The starting design is a 116-residue nanobody (VHH) modelled against an intracellular proteinase inhibitor from Bacillaceae, or possibly one domain of it. Its CDR2 lies across the target's strands, flanked by CDR1 and CDR3, while framework residues lean on a helix.

Target sequence: MLPLIFSCLFMFSSFSSMTGEILHYLNSGEEATLINETFRVMQVNGENGKYVVTGESRTKNGHFYYVVEDGHNELVSEKQVHTKAVFPSWSTFRLEVNIPERDLPENGAVILYLFERNKEGQIINGLPVKLETIQQS

Starting nanobody: QVQLQESGGGLVQAGGSLRLSCVASGRISSVDIMVWFRQAPGKERKFVAAIYWKFLYYAESVKGRFTISRDNAKNTVHLQMNSLKPEDTAVYYCHSVSMATDAHYWGKGTQVTVSS

The predicted pose of the binder on its target:
């Protein structure tokens, strides 16, 4: 149990170096906001359109949303995920993301966005998660 | 290879408004991170605002007064600055981070001076 938790932190840092750099960059500002107040991504696995993302969330209203985009196309339309616990309690989540290979970009990043919506429907508490960088050799 | 050019700076009275623009010469996608920083004379560069996809982030000192926005069709990011204060005086820099390549790009900056 404990060794796996430490491995998840290491893997998260190694695998999501770009995401970690973004969060560090934003948090190192004079008045940085806590971007991960709602989400903790522990593992991102997969390739070629088949991904598994595990982590924890503490949503205010018992659900969160995700989309997957590559900067030009919406690869997975917004989906709702129900959680068993609400803020301040953490709930685990496991997302299976499947994108047909024909829909993947030839070159570029495939990004999962995790977020909540407020009562006005506005996106809040977002976290980008890089699933894969695709480069045609 | 992306080149960034800021514009819209100038001298303004306290309480006034300015709109900064940052135009990219290369391709920018909606997943790339666009950031505004500012640097006052003799001080460290400080985060002001960021936009990526539909997520918006602001430094606490500008929240409610500044608005970041992006026009991907024109490869342009804007910073609308309202209710300006003398402490907002700085060179404002546009910054881009490519999510695909991890490349970082900086503009040359635009001066904003807010007089009391």
């Amino acid at each position: 149990m404990l060794p796996l938790i430490f491995s998840c932190l290491f893997m998260f840092s190694s695998f999501s170096s770009m995401t970690g750099e973004i969060l560090h960059y934003l948090n190192s500002g004079e008045e940085a906001t806590l971007i991960n107040e709602t989400f903790r991504v522990m593992q991102v696995n997969g390739e070629n359109g088949k991904y598994v993302v595990t982590g924890e969330s503490r949503t205010k209203n018992g659900h969160f949303y995700y989309v997957v985009e590559d900067g030009h196309n919406e690869l997975v339309s917004e989906k709702q995920v129900h959680t068993k616990a609400v803020f301040p309690s953490w709930s685990t989540f496991r997302l299976e993301v499947n994108i047909p290979e024909r829909d993947l970009p030839e070159n570029g990043a495939v990004i999962l966005y995790l977020f909540e919506r407020n009562k006005e429907g506005q996106i809040i508490n977002g976290l980008p998660v890089k699933l894969e960088t695709i480069q045609q050799s | 290879q992306v080149q960034l050019q800021e514009s819209g700076g100038g001298l303004v009275q306290a309480g006034g408004s300015l709109r900064l623009s940052c135009v990219a010469s290369g391709r920018i996608s909606s997943v790339d991170i666009m950031v505004w920083f500012r640097q006052a004379p003799g001080k460290e560069r400080k985060f002001v605002a960021a936009i990526y996809w539909k997520f918006l982030y602001y430094a606490e000192s500008v929240k409610g007064r500044f608005t970041i926005s992006r026009d991907n069709a024109k490869n342009t990011v804007h910073l609308q600055m309202n209710s300006l204060k003398p402490e907002d005086t700085a060179v404002y820099y546009c910054h881009s981070v490519s999510m695909a390549t991890d490349a970082h790009y900086w503009g040359k900056g635009t001066q904003v001076t807010v007089s009391s």

Residues are numbered sequentially along each chain, not by an antibody scheme. In CDR2, Trp53 and Phe55 cover a largely hydrophobic target patch around Tyr113, Phe115 and Ile123. Val31 in CDR1 meets the target's Asp70–Gly71 loop, and Asp102 in CDR3 pairs with target Lys130. Framework residues Phe37 and Phe47 rest on target Tyr25 and Leu26, respectively.

Nothing here is measured: the structures are predicted, and each effect comes from comparing how the modelled interfaces score. Every round makes replacements in the nanobody and is judged against the baseline, the best design up to that point.

Round 1 introduces Val35Trp + Phe55Tyr, and predicted binding is reduced. The variant cannot be placed reliably on the target. In the baseline, Val35 of CDR1 has no consistent contact, whereas Phe55 lies against target Tyr113, Phe115, Ile123, Gly126 and Leu127. A hydroxyl may be awkward in that patch, or tryptophan too bulky at 35; the pair does not distinguish these explanations.

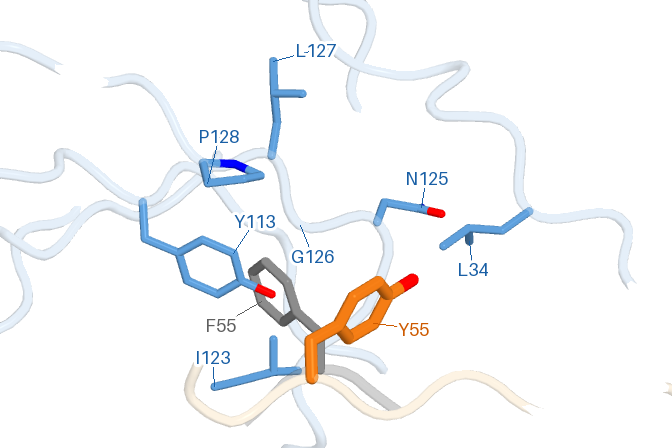
Phe55Tyr beside target Tyr113, Ile123 and Leu127, with the old side chain in gray, the new one in orange and target residues in blue. In every panel, a dashed line is a polar contact in that particular model; the discussion ignores those that don't recur across predictions.

With His104Tyr in round 2, predicted binding is essentially unchanged. The CDR3 histidine only grazes target Glu21, while the tyrosine reaches target Phe15. The nanobody moves, however, and Ile33, Phe47 and Asp102 lose their packing against target Ile22, Leu26 and Met18, respectively. The new aromatic contact appears to be offset by these losses, and His104 stays.

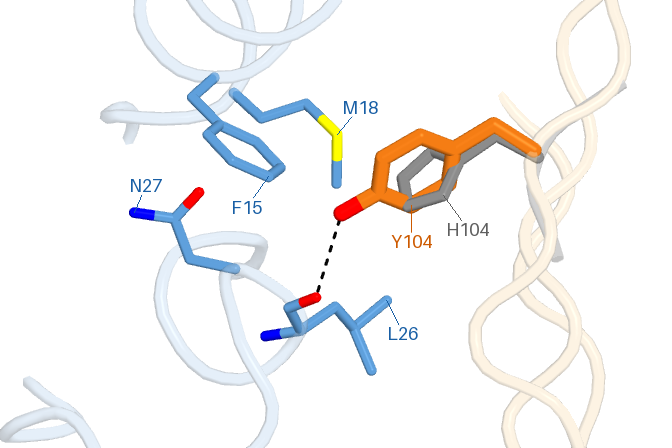
His104Tyr near target Phe15 and Met18, with the old binder superimposed on the new pose.

Round 3 tests His95Met, which ranks about level with the baseline. This CDR3 position trades a faint contact with target Tyr25 for packing on Ile22, a reasonable partner for methionine. The altered pose adds contacts with target Thr19, Leu23 and Ala109, but gives up the Ser30 hydrogen bond, the Phe37 packing and the Asp102 salt bridge. The exchange seems even and is not adopted.

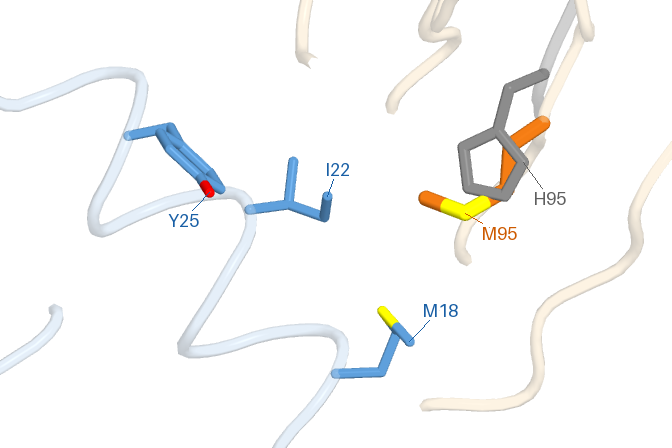
His95Met with target Met18, Ile22 and Tyr25.

Trp53Glu, in round 4, is expected to be a much weaker binder. The tryptophan spans target Val67, Glu69, Tyr113, Phe115 and Ile123 and donates a hydrogen bond to Glu69; with glutamate, no dependable pose emerges. The replacement removes both the broad ring surface and the donor, and would bring a negative charge near Glu69. Each probably contributes.

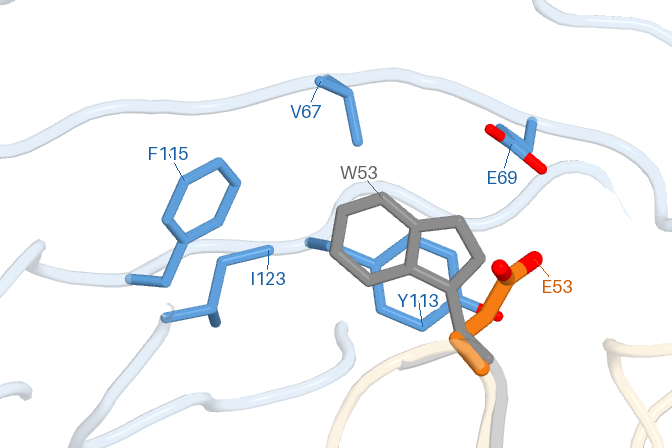
Trp53Glu with target Val67, Glu69, Tyr113, Phe115 and Ile123, the variant overlaid on the earlier design's pose.

In round 5, Phe55Tyr + Asp102Asn ranks far lower, and its binding mode is unresolved. Asparagine lacks the charge that lets Asp102 form a salt bridge with target Lys130, and tyrosine again adds a polar group to the patch under Phe55. Sharing Phe55Tyr with round 1 makes that replacement suspect, although neither round isolates it.

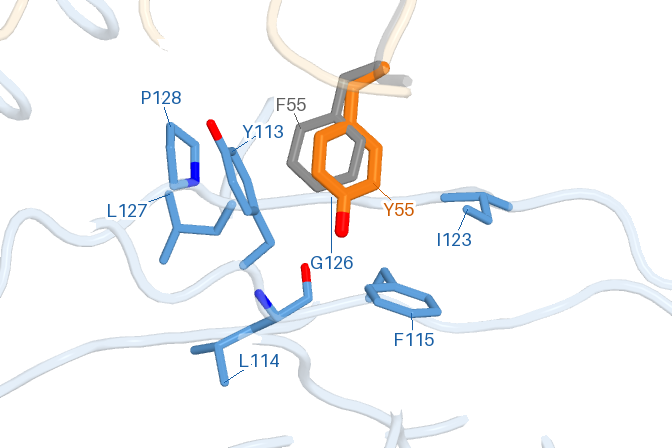
Phe55Tyr among target Tyr113, Phe115, Ile123 and Leu127, the variant overlaid on the earlier design's pose.

Round 6 makes Val31Thr, and the design is predicted to bind more tightly. Valine contacts target Asp70, Gly71, Ile111 and Tyr113; threonine keeps only Asp70 and Ile111. As the pose adjusts, Ile33 takes over from Phe47 on target Leu26, and Asp102 leaves Met18. These contacts do not explain the gain, though a similarly shaped side chain with a hydroxyl may suit a spot between an acidic and a hydrophobic residue. Thr31 enters the baseline.

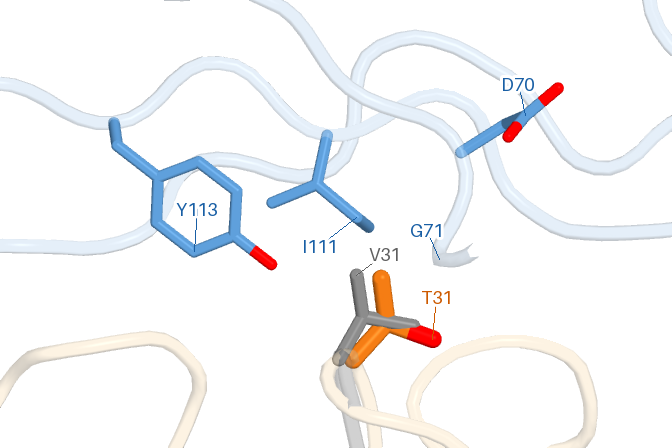
Val31Thr with target Asp70, Gly71, Ile111 and Tyr113, the old binder superimposed on the new pose.

For Val97Leu + Ser98Asp in round 7, predicted binding is improved. Neither CDR3 residue has a persistent target contact in the current baseline. Afterwards Leu97 just brushes target Tyr25 and Asp98 still has no regular partner, while the repositioned nanobody loses Ile33 packing on target Leu26 and Phe55 packing on Tyr113 and Leu127. The contacts offer no clear reason for the improvement, and neither replacement can be credited alone. Both are carried forward.

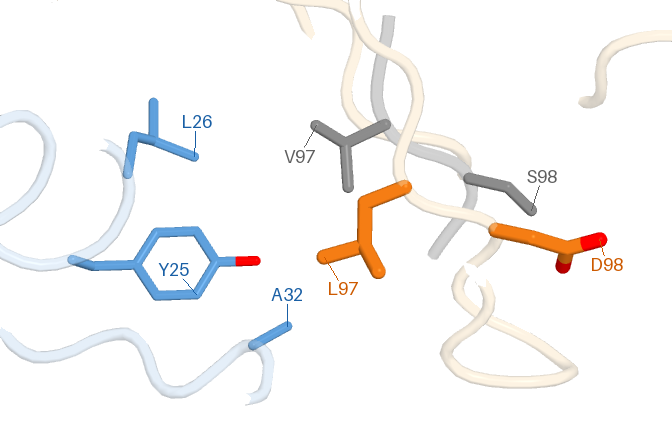
Val97Leu + Ser98Asp near target Tyr25, Leu26 and Ala32.

Ser30Thr, in round 8, leaves the ranking about where it was. The CDR1 serine hydrogen-bonds to the backbone of target Gly71, whereas threonine only skims Gly71 and Tyr113. A change in pose brings Phe37 against target Tyr25, which may compensate. The hydrogen bond appears dispensable, but Ser30 remains.

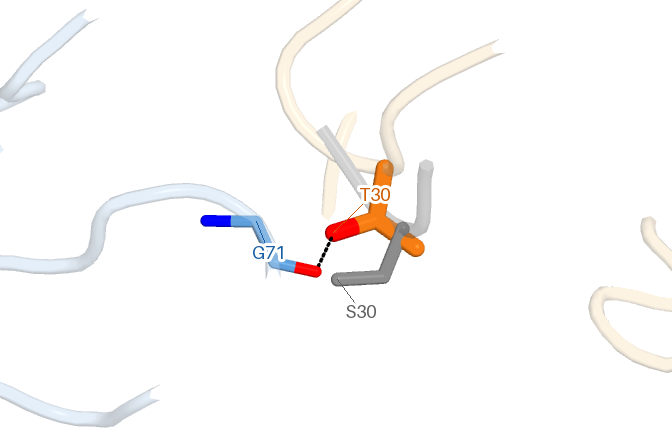
Ser30Thr beside target Gly71.

Round 9 combines Ser29Thr + Trp53Asn, and the result is far inferior by the score, with no trustworthy placement on the target. Ser29 makes only glancing contact with target Asp70 and Gly71. Asparagine at 53 can donate a hydrogen bond but cannot cover the surface from target Val67 to Ile123 as tryptophan does. Given round 4, position 53 is the likelier cause.

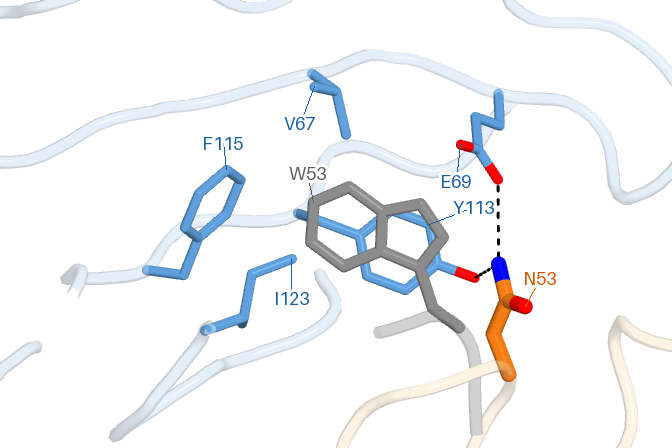
Trp53Asn with target Val67, Glu69, Tyr113, Phe115 and Ile123.

In round 10, Phe55Asn + Asp102Trp is predicted to bind much more weakly. The model settles on no definite pose. In this baseline Phe55 rests on target Phe115, Ile123 and Gly126, a surface that a small amide would probably cover poorly. Tryptophan at 102 also rules out the salt bridge to target Lys130, so either replacement could be responsible.

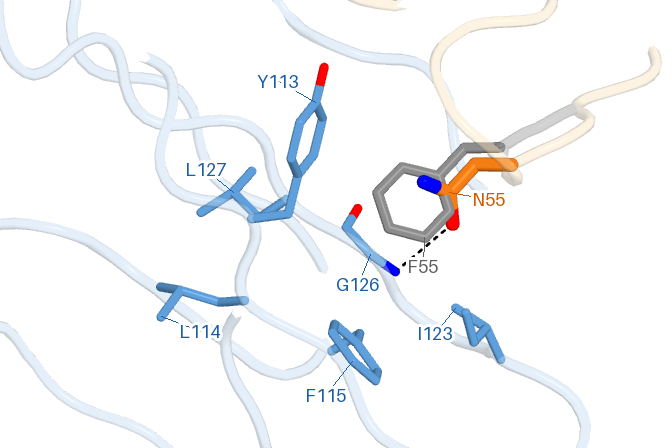
Phe55Asn with target Phe115, Ile123, Gly126 and Leu127.

Phe55His + Leu97Phe follows in round 11, and predicted binding is sharply reduced, again without a credible pose. Histidine keeps a flat ring at 55, but a smaller and more polar one, which may match target Phe115 and Ile123 poorly. The added bulk at 97, where leucine scarcely reaches target Tyr25, could also play a part.

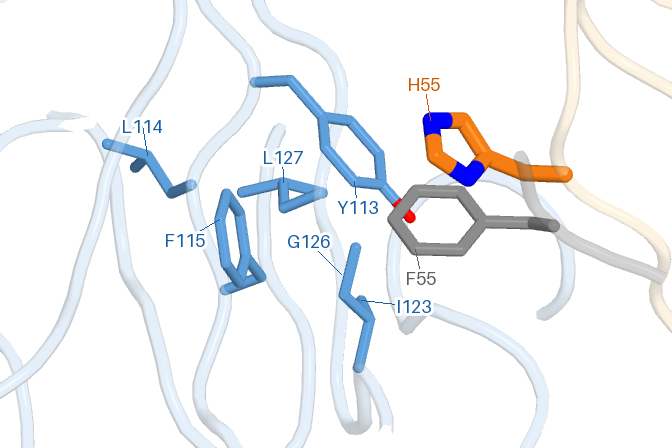
Phe55His with target Tyr113, Phe115, Ile123 and Gly126.

Round 12 tests Tyr57Trp, which ranks lower. The CDR2 tyrosine packs against target Ile22 and hydrogen-bonds to the backbone of Gly126; tryptophan does neither and only grazes Leu26. In the displaced pose, Thr31 and Met99 leave target Ile111, and Ala100 loses its backbone hydrogen bond to Thr133. New contacts from Ser29, Ser30 and Phe55 apparently do not make up for this, suggesting that tyrosine's shape and hydroxyl help position the nanobody.

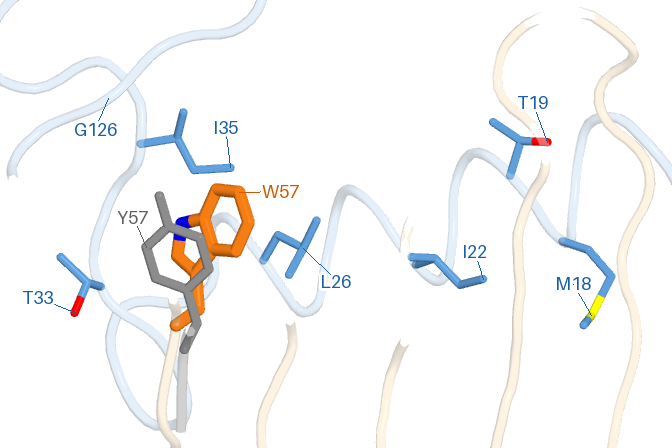
Tyr57Trp with target Ile22, Leu26 and Gly126.

With Tyr57Leu + Leu97Pro in round 13, the design is expected to be a far weaker binder. Leu57 preserves packing on target Ile22 but not the hydrogen bond to Gly126. The pose changes, with Pro97 settling on target Tyr25 and Thr31 gaining Gly71. Loss of the Gly126 bond is common to both replacements of Tyr57 and may matter, although proline could also distort CDR3.

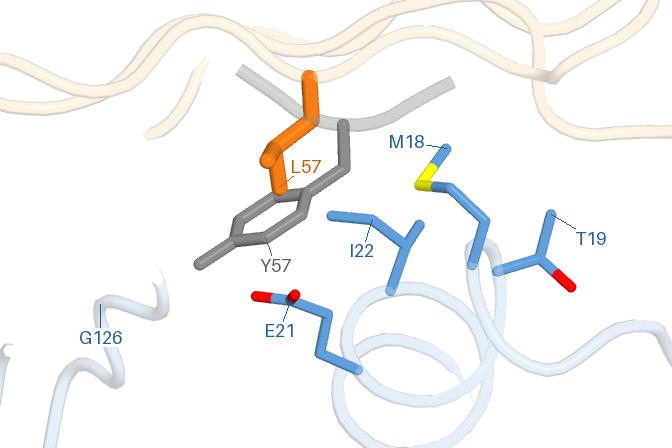
Tyr57Leu with target Met18, Ile22 and Gly126.

Round 14 pairs Tyr52Phe + Met99Lys, and predicted binding hardly changes. Tyr52 in CDR2 contacts only target Pro128; in the rearranged complex, Phe52 adds Met18, Ile111 and Tyr113. Lys99 exchanges target Ile111 for Met18, retains the backbone hydrogen bond to Lys130 and forms a salt bridge with Glu21, but its charge lies close to that of Lys130. CDR1 gains contacts while Ala100 loses its bond to target Thr133. Benefits and costs may cancel, and neither replacement is kept.

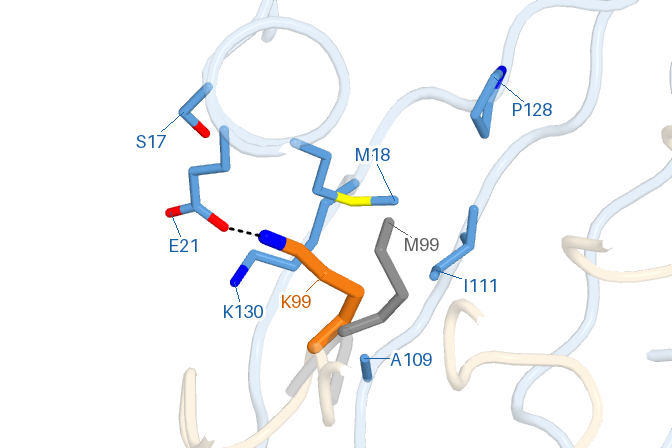
Met99Lys with target Met18, Glu21, Ile111 and Lys130.

Tyr52Ile, made alone in round 15, is predicted to bind much more tightly. Isoleucine keeps the contact with target Pro128 and adds Tyr113. The nanobody reseats so that Phe55 regains target Tyr113 and Leu127, and Phe37 meets Tyr25. A compact, branched hydrophobic side chain plausibly lets CDR2 sit more snugly than the long, polar-tipped tyrosine allows. This design becomes the baseline.

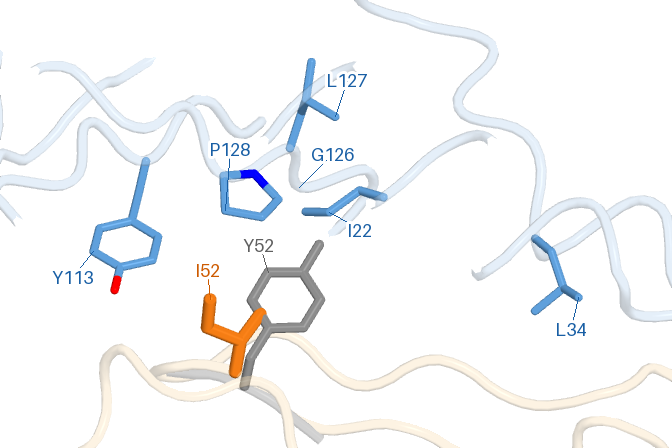
Tyr52Ile with target Tyr113, Leu127 and Pro128.

In round 16, Thr31His + Trp53Val ranks far below the baseline and yields no reliable complex. Histidine is bulkier than the threonine that fits against target Asp70 and Ile111. Valine is hydrophobic, but it has neither tryptophan's reach nor a donor for target Glu69. The result agrees with the other replacements of Trp53, though His31 may contribute.

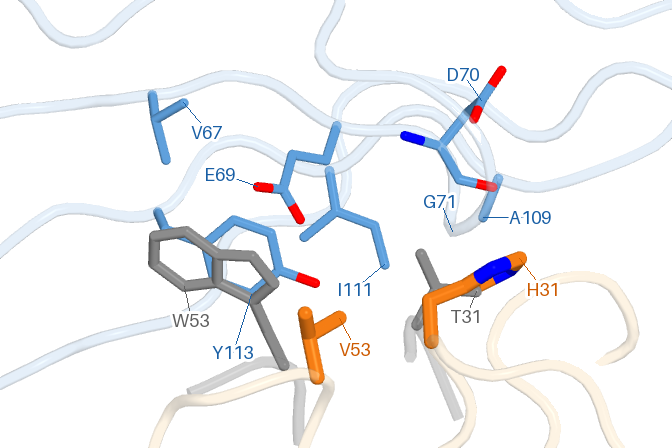
Thr31His + Trp53Val with target Val67, Glu69, Asp70, Ile111 and Tyr113.

Round 17 makes Phe55Trp, and the variant is markedly inferior by the score. Phenylalanine now engages target Tyr113, Phe115, Ile123 and the stretch from Gly126 to Pro128. Tryptophan retains only Ile123, and the accompanying movement pulls Ile52 off target Tyr113. The larger ring seems not to fit. Together with the more polar variants tried at 55, this suggests a site selective for both shape and hydrophobicity.

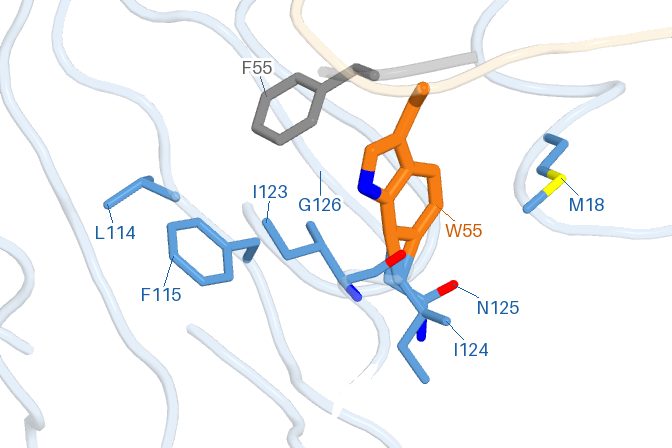
Phe55Trp with target Phe115, Ile123 and Gly126.

For Tyr58Trp in round 18, predicted binding is about the same. Tyr58 in CDR2 hydrogen-bonds to target Thr33 through its own backbone, while Trp58 only lightly contacts that residue. Neither the bond nor the choice of ring appears decisive, and Tyr58 is retained.

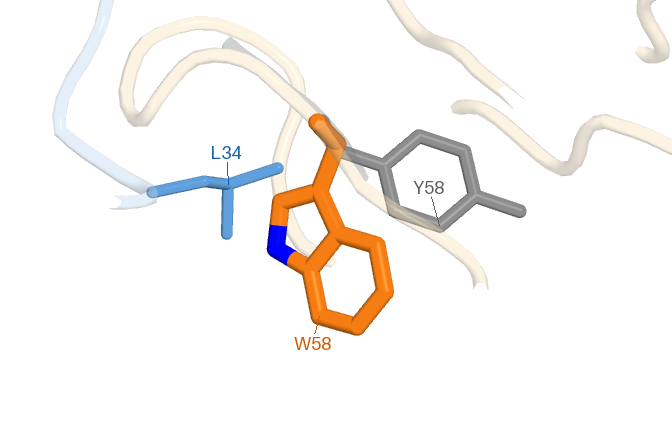
Tyr58Trp beside target Leu34.

The best design overall is that of round 15, carrying Val31Thr + Tyr52Ile + Val97Leu + Ser98Asp. It ranks far higher than the starting nanobody, and its interface is predicted with confidence.

Final nanobody: QVQLQESGGGLVQAGGSLRLSCVASGRISSTDIMVWFRQAPGKERKFVAAIIWKFLYYAESVKGRFTISRDNAKNTVHLQMNSLKPEDTAVYYCHSLDMATDAHYWGKGTQVTVSS

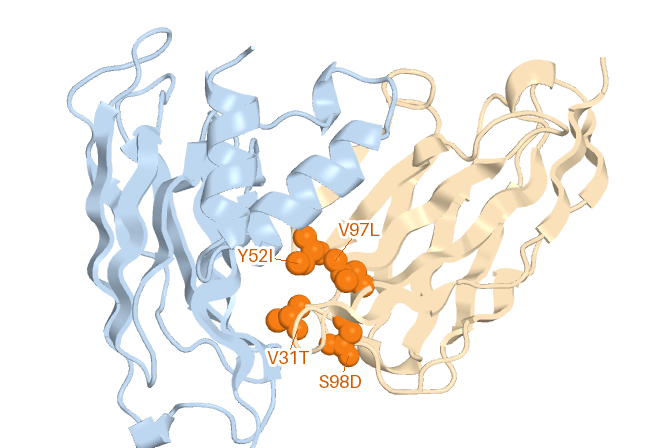
The whole final complex, with the target in pale blue, the nanobody in pale orange and side chains that differ from the start as orange spheres.

For this target, the predictions favor a closely fitted, hydrophobic CDR2. Nanobody position 53 prefers tryptophan, which covers the strand surface and hydrogen-bonds to target Glu69. Position 55 prefers phenylalanine, lying between target Tyr113, Phe115, Ile123 and the Gly126–Pro128 stretch. At 52, compact isoleucine against target Tyr113 and Pro128 gives the largest predicted gain, and at 57 tyrosine supplies a hydrogen bond to the target's Gly126 backbone.

Around this core, the models favor a small, partly polar threonine at 31, beside target Asp70 and Ile111. Val35, Phe37, Phe47 and His95 support the interface along target Tyr25, Leu26 and Leu34. In CDR3, Met99 packs on target Met18 and Ile111, the backbones of Met99 and Ala100 bond to target Lys130 and Thr133, and Asp102 pairs with Lys130. That salt bridge is of uncertain weight, since Asp102 also lies near the like-charged target Glu21 and is never replaced alone. Leu97 and Asp98 are favored as a pair, without an evident contact to explain it, while positions 30, 58, 95 and 104 tolerate the replacements tried.

The predictions argue most clearly against an acidic residue at 53 and tryptophan at 55 or 57. On the less direct evidence of paired replacements, they also disfavor smaller side chains at 53, more polar ones at 55, and losing the hydrogen bond from 57.